Scientist: The target is glycine cleavage system protein H from Paenibacillus.

Target sequence: MKDHEETIEESVELESDAMYWIRDEGTHAVIGLTEAALERWGMILFIELPEVGVILTEGEYMGLVETAEREIDVFAPMSGKVSSVNLLLERSTELLYMSPTGKGWLIRVEK

Starting minibinder sequence: ERPGERATPPEEALELFEVFREDNPGLSEEEAFRQFFEKFKKLFARAMGKTEEEAYRELRRLRFQ

The predicted pose of the binder on its target:
């Protein structure tokens, strides 16, 4: 029970403000939204992500989330070159809620 | 698809319910809906601009007609 609140904060240690999580895969990292972001921002209806090949600097605008209430800018939580983008999210934002740390990933970057 | 073009909050909530059912195939439809709504009730109420009770009734009505 308390374990569902689990050590998200430890995972979140890689996500500068608890809005993003980062999974380190060595030469690459995967970036996604935390459950905290999903709750704070409201119901996400659409998400726009950068294209493969874009080079991101930490803190740089990298995409847009449209919620039922407003648009929210998404910022890169680390630097890297976008190596893949989860295109399923363009049509299925449900993945953010059902599998936030699995199928709900946003981008993968090369460090 | 373009942002906001097809997605109203109730429509998106019902899409999420279908994914929830796929992830929870052992639950009856009624129990799945109850657990689904309990998990996301604040999100839906906020998105729909309603109380949780109103959101429940509307989503239930839309899904089970």
């Amino acid at each position: 029970m308390k374990d569902h609140e689990e050590t998200i904060e430890e995972s979140v240690e890689l996500e500068s403000d608890a809005m993003y999580w980062i999974r380190d895969e060595g030469t690459h990292a995967v970036i996604g939204l935390t459950e905290a972001a999903l709750e704070r921002w409201g119901m996400i209806l659409f998400i726009e992500l950068p294209e493969v090949g874009v080079i991101l600097t930490e803190g740089e605008y990298m995409g847009l989330v449209e919620t039922a209430e407003r648009e929210i800018d998404v910022f890169a939580p680390m630097s890297g070159k976008v190596s893949s983008v989860n295109l399923l999210l363009e049509r299925s934002t449900e993945l953010l809620y059902m599998s936030p740390t699995g199928k709900g990933w946003l981008i993968r970057v090369e460090k | 698809e373009r942002p906001g073009e097809r997605a109203t909050p109730p429509e998106e909530a019902l899409e999420l319910f279908e994914v929830f059912r796929e992830d929870n195939p052992g639950l009856s439809e009624e129990e799945a809906f109850r657990q689904f709504f309990e998990k996301f009730k604040k999100l839906f109420a906020r998105a729909m601009g309603k109380t949780e009770e109103e959101a429940y009734r509307e989503l239930r009505r839309l899904r089970f007609q």

Colleague: All the structures and binding effects here come from computation, not measurement.

Scientist: What does P9M do to the starting binder?

Colleague: Binder P9, in helix 1, only grazes target M43 and A68. The mutant is predicted to bind worse. It has no reliable placement on the target, and such light original contacts don't explain the loss.

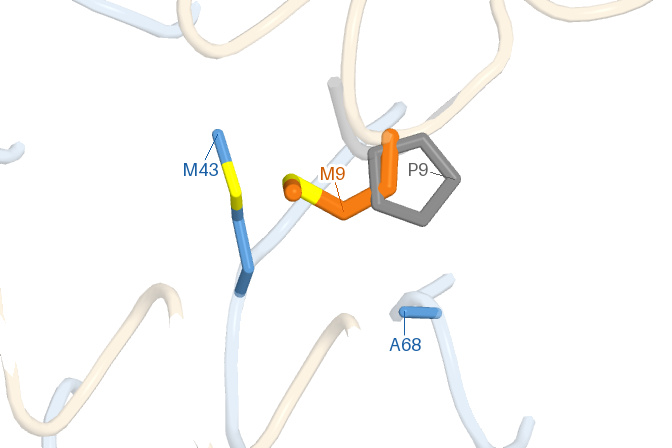
P9M near target M43 and A68, with the old side chain gray, the new one orange and target residues blue. Each close-up shows one of several predicted models, with close polar atoms joined by dashes; only those that persist from model to model count as bonds in the text.

Scientist: And L43Q, in the binder's helix 2?

Colleague: Binder L43 rests against target G42, M43 and Y97. With glutamine, predicted binding is much weaker, and the bound arrangement is uncertain. A polar amide probably suits this largely nonpolar patch poorly.

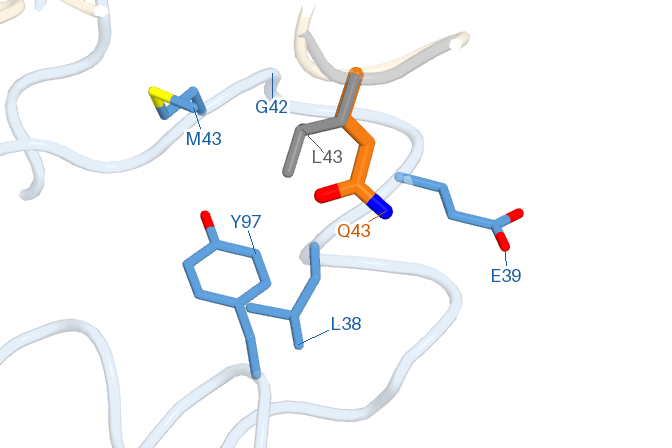
L43Q overlaid on the earlier pose, with target L38, E39, G42, M43 and Y97.

Scientist: What about F44N, next door?

Colleague: Binder F44 presses on target M43. The mutation is expected to hurt badly. Its contacts can't be assigned, but a small, polar asparagine likely cannot cover the methionine as the ring does.

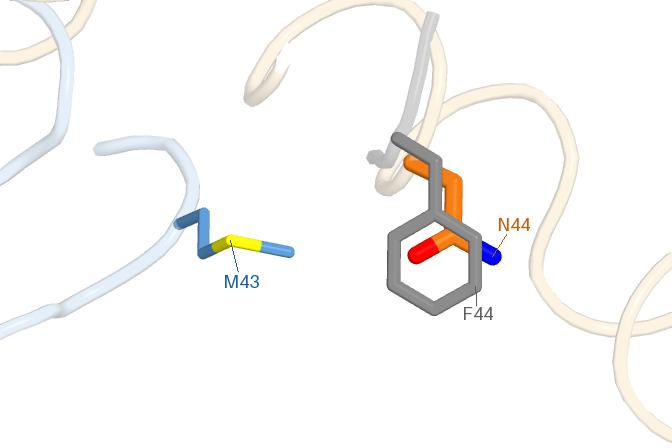
F44N overlaid on the earlier pose, beside target M43.

Scientist: Binder D23, in helix 1, touches target M98. How does D23K fare?

Colleague: It is predicted to bind far worse, with no dependable pose. The mutation reverses a charge and lengthens the side chain, but the methionine contact alone doesn't account for the result.

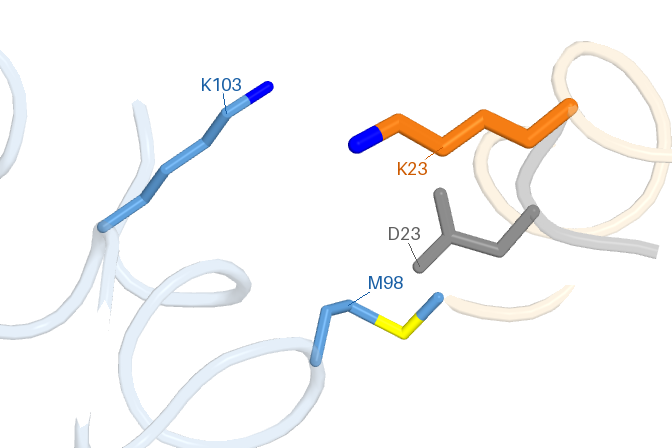
D23K with target M98 and K103.

Scientist: What happens with L16G?

Colleague: Binder L16, in helix 1, lies against target E94, Y97 and M98. Predicted binding becomes far weaker, and no clear complex emerges. Glycine presumably leaves a gap and may also loosen the helix.

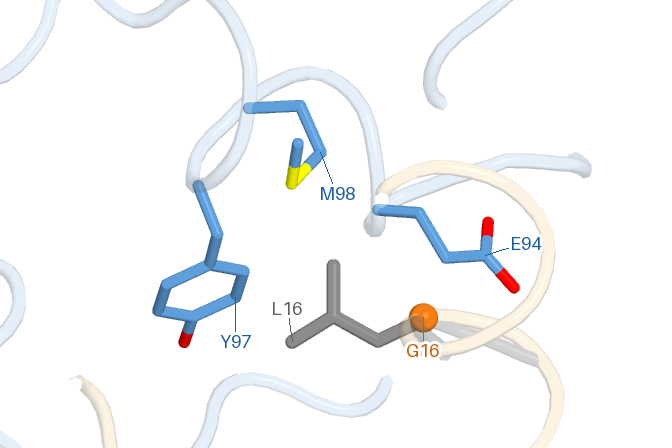
L16G overlaid on the earlier pose, with target E94, Y97 and M98.

Scientist: And L16Y, replacing the same leucine against target E94, Y97 and M98?

Colleague: That is also expected to hurt greatly. The new contacts are uncertain, though a rigid ring tipped with a hydroxyl may be hard to accommodate there.

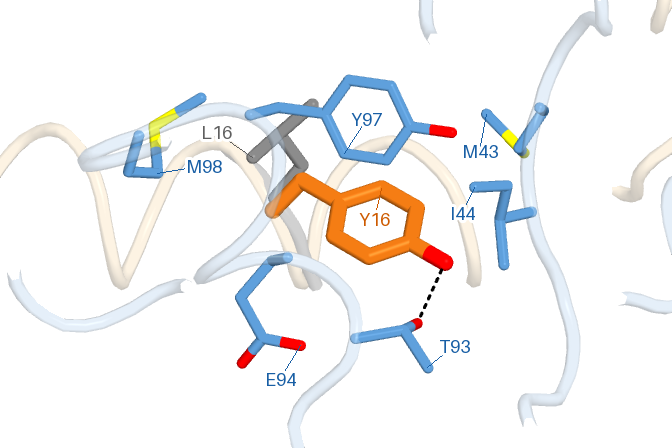
L16Y among target M43, I44, T93, E94, Y97 and M98.

Scientist: How about V19I?

Colleague: Binder V19, a helical turn further along, meets target E94 and M98. Predicted binding is weaker with isoleucine. The mutant can't be placed with confidence; perhaps there is little room for another carbon.

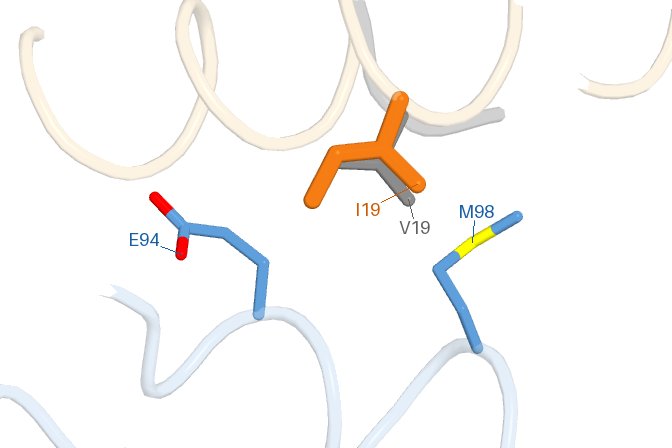
V19I beside target E94 and M98.

Scientist: What does A13W do?

Colleague: Binder A13, in helix 1, just brushes target M43. The mutant is predicted to bind much worse and lacks a trustworthy pose. Tryptophan's bulk could keep the helix from settling against the target.

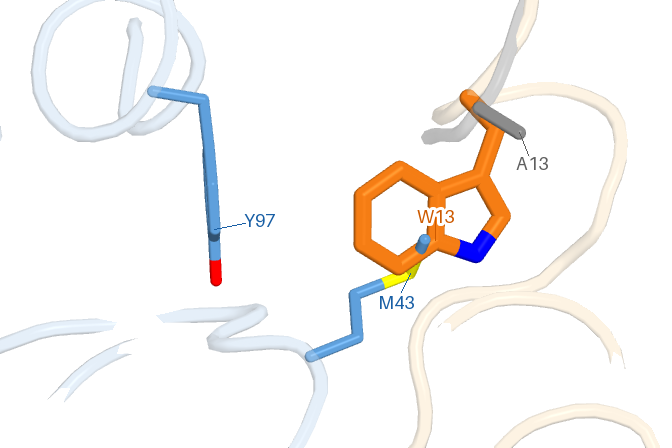
A13W overlaid on the earlier pose, with target M43 and Y97.

Scientist: And R21L?

Colleague: Binder R21, also in helix 1, makes no lasting contact with the target. Predicted binding is essentially unchanged. Leucine makes none either, which probably explains why, and the arginine stays.

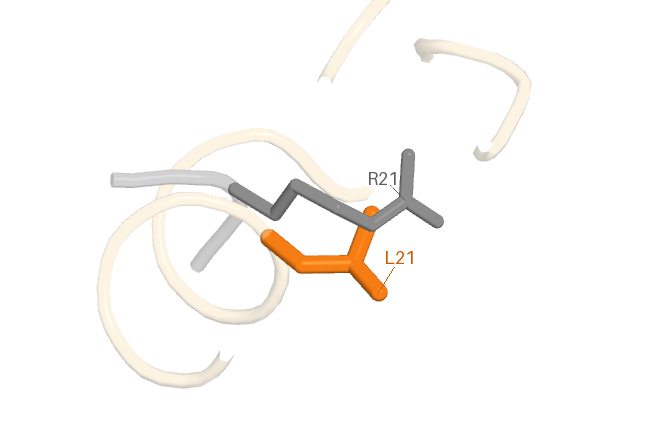
R21L, with no target residue close enough to draw.

Scientist: Back at binder L43, which contacts target G42, M43 and Y97, what about L43A?

Colleague: It is expected to hurt severely, and the pose is unresolved. Taken with glutamine, alanine suggests that this position needs both nonpolar character and enough size to reach the patch.

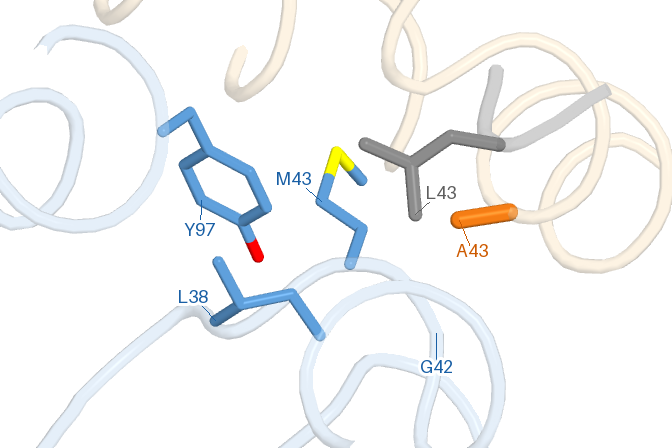
L43A with target L38, G42, M43 and Y97.

Scientist: What if V19T replaces the valine touching target E94 and M98?

Colleague: The mutant is predicted to bind about as well, and isn't carried forward. Threonine keeps both contacts; elsewhere, binder P9 picks up target L45 and binder E15 stops packing against target E94. Threonine is shaped like valine, so size may matter more here than polarity.

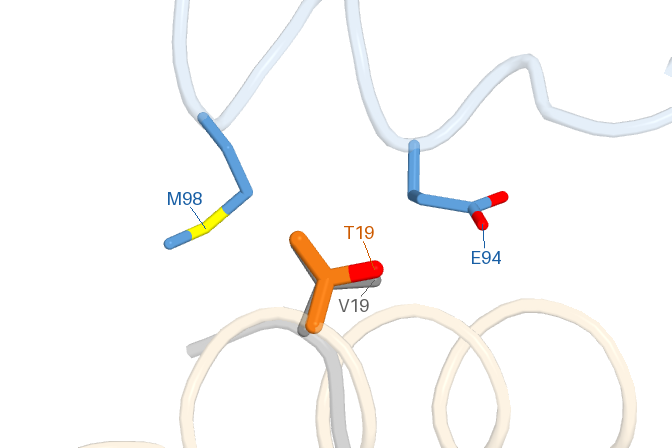
V19T beside target E94 and M98.

Scientist: How does F20V compare?

Colleague: Binder F20, in helix 1, leans on target M98. Valine gives weaker predicted binding and no reliable arrangement. The shorter side chain plausibly loses the favorable contact between an aromatic ring and methionine.

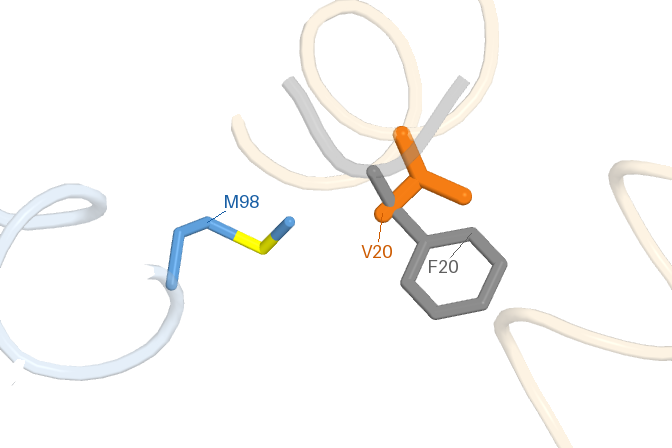
F20V beside target M98.

Scientist: And L16F, at the leucine facing target E94, Y97 and M98?

Colleague: It is predicted to bind worse, though by less than the tyrosine mutant, so the starting sequence remains the best design so far. The contacts are again uncertain, but both results suggest that rings fit poorly here.

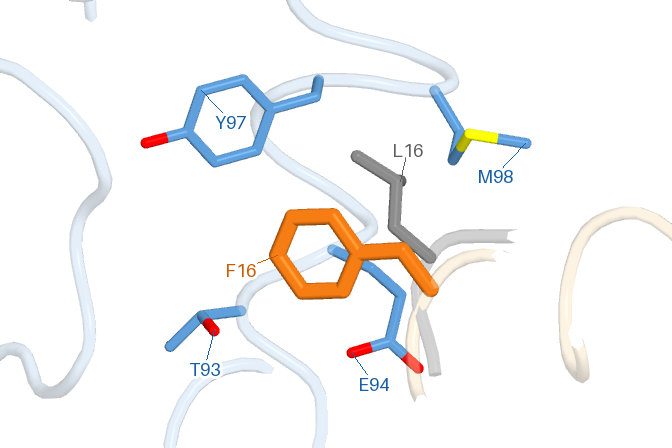
L16F with target T93, E94, Y97 and M98.

Scientist: What about E12L?

Colleague: Binder E12, in helix 1, sits against target M43 and L45, hydrogen-bonds to T93 and lies near the like-charged E94. Predicted binding is much stronger with leucine, making this the best design so far. Binder L12 loses the hydrogen bond but nestles against target M43, L45 and E94. Binder P9 gains target L45, while binder V19 loses target E94 and binder D23 loses target M98. Relieving charge repulsion and matching nonpolar surfaces likely outweigh those losses.

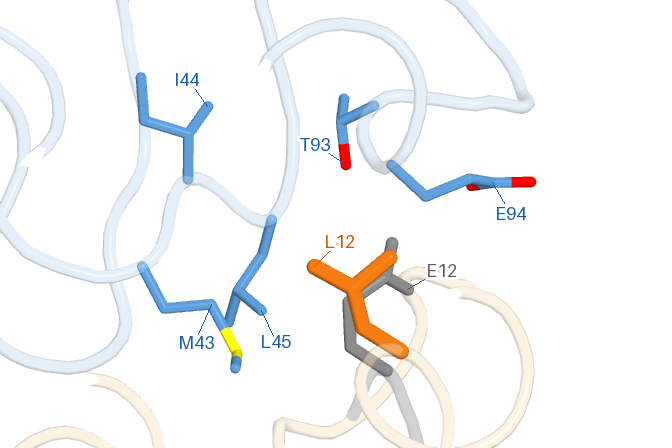
E12L among target M43, I44, L45, T93 and E94.

Scientist: With E12L in place, how does V19I fare?

Colleague: Binder V19 now touches only target M98. The mutation is again expected to hurt, so valine stays. Isoleucine reaches both target E94 and M98, but that added contact may reflect crowding rather than a better fit.

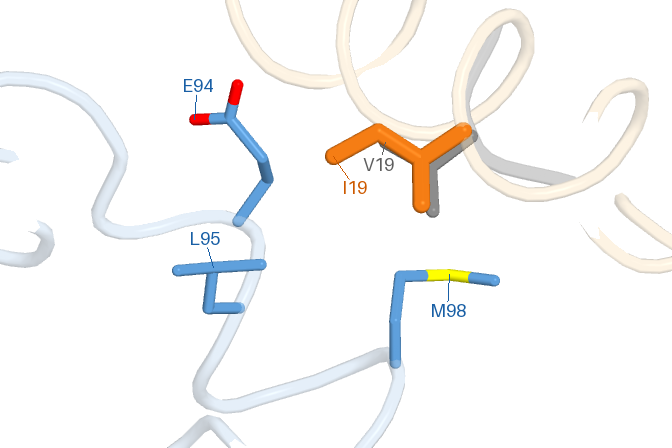
V19I with target E94, L95 and M98.

Scientist: What does E15A do on top of E12L?

Colleague: Binder E15, in helix 1, holds its negative charge close to target E94. The mutant is predicted to bind better and becomes the best design so far. Alanine tucks against that target glutamate, and binder D23 regains target M98. Removing another repelling charge is the likely benefit, perhaps aided by alanine's preference for helices.

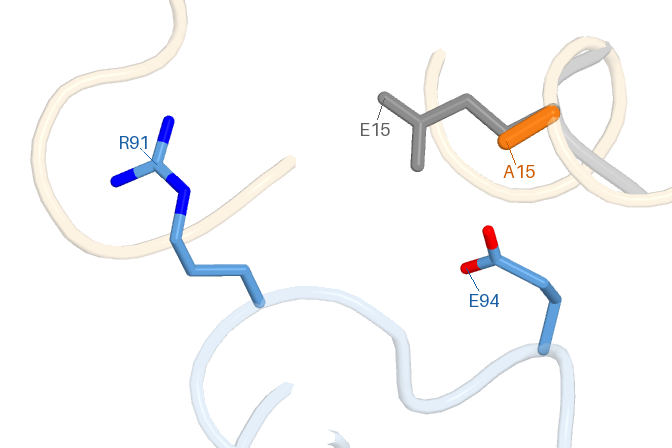
E15A near target R91 and E94.

Scientist: Keeping both mutations, what about L16M?

Colleague: Binder L16 still contacts target E94, Y97 and M98. Methionine is expected to help, and it is kept. It touches the same residues, while binder D23 loses target M98 again, so the contacts alone don't explain the gain. A flexible, unbranched chain may fill a space that glycine leaves empty and rings fit awkwardly.

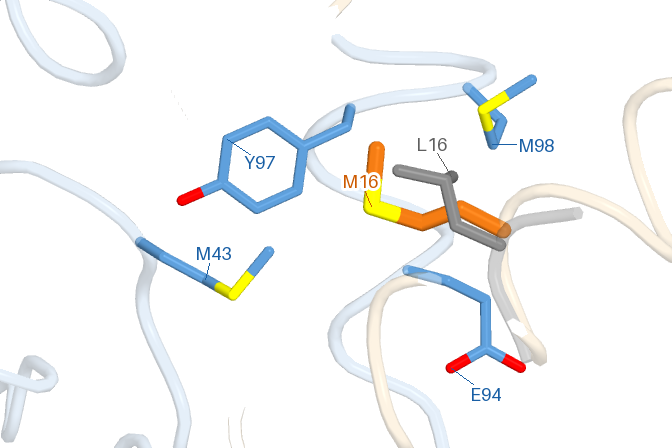
L16M among target M43, E94, Y97 and M98.

Scientist: Which design ranks highest overall?

Colleague: The one carrying E12L, E15A and L16M. It is predicted to bind far better than the start, with a confidently modelled interface.

Its sequence: ERPGERATPPELALAMFEVFREDNPGLSEEEAFRQFFEKFKKLFARAMGKTEEEAYRELRRLRFQ

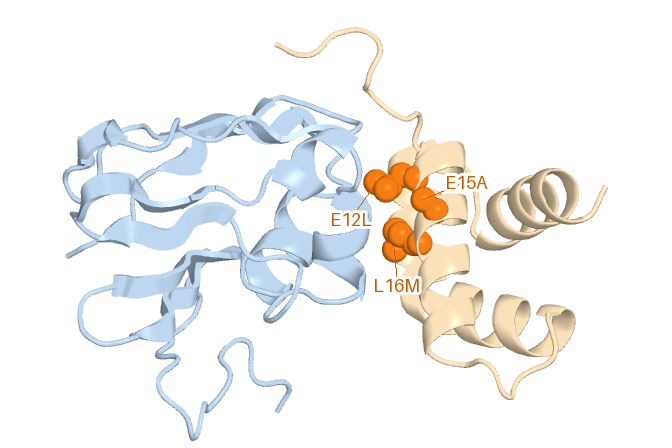
The whole final complex, with the target pale blue, the binder pale orange and the E12L, E15A and L16M side chains as orange spheres.

Scientist: So what does this target want from a binder?

Colleague: The predictions favor nonpolar side chains from both helices covering target M43, L45, Y97 and M98. On binder helix 1, that means leucine at 12, flexible methionine at 16, something valine-sized at 19 and phenylalanine at 20, with small alanines at 13 and 15. On helix 2, it means L43 and F44. Keeping binder P9 and D23 is also favored, for less clear reasons.

In the final model, binder F40 and A47 add packing, binder R6 forms a salt bridge with target E66, and binder R46 pairs with target E69 and hydrogen-bonds to the backbone of target E39 and R40. No mutant tests those positions.

The predictions disfavor glutamates at binder 12 and 15, facing target E94, along with extra bulk at binder 13 or 19, rings or glycine at 16, and smaller or polar replacements for binder F20, L43 and F44.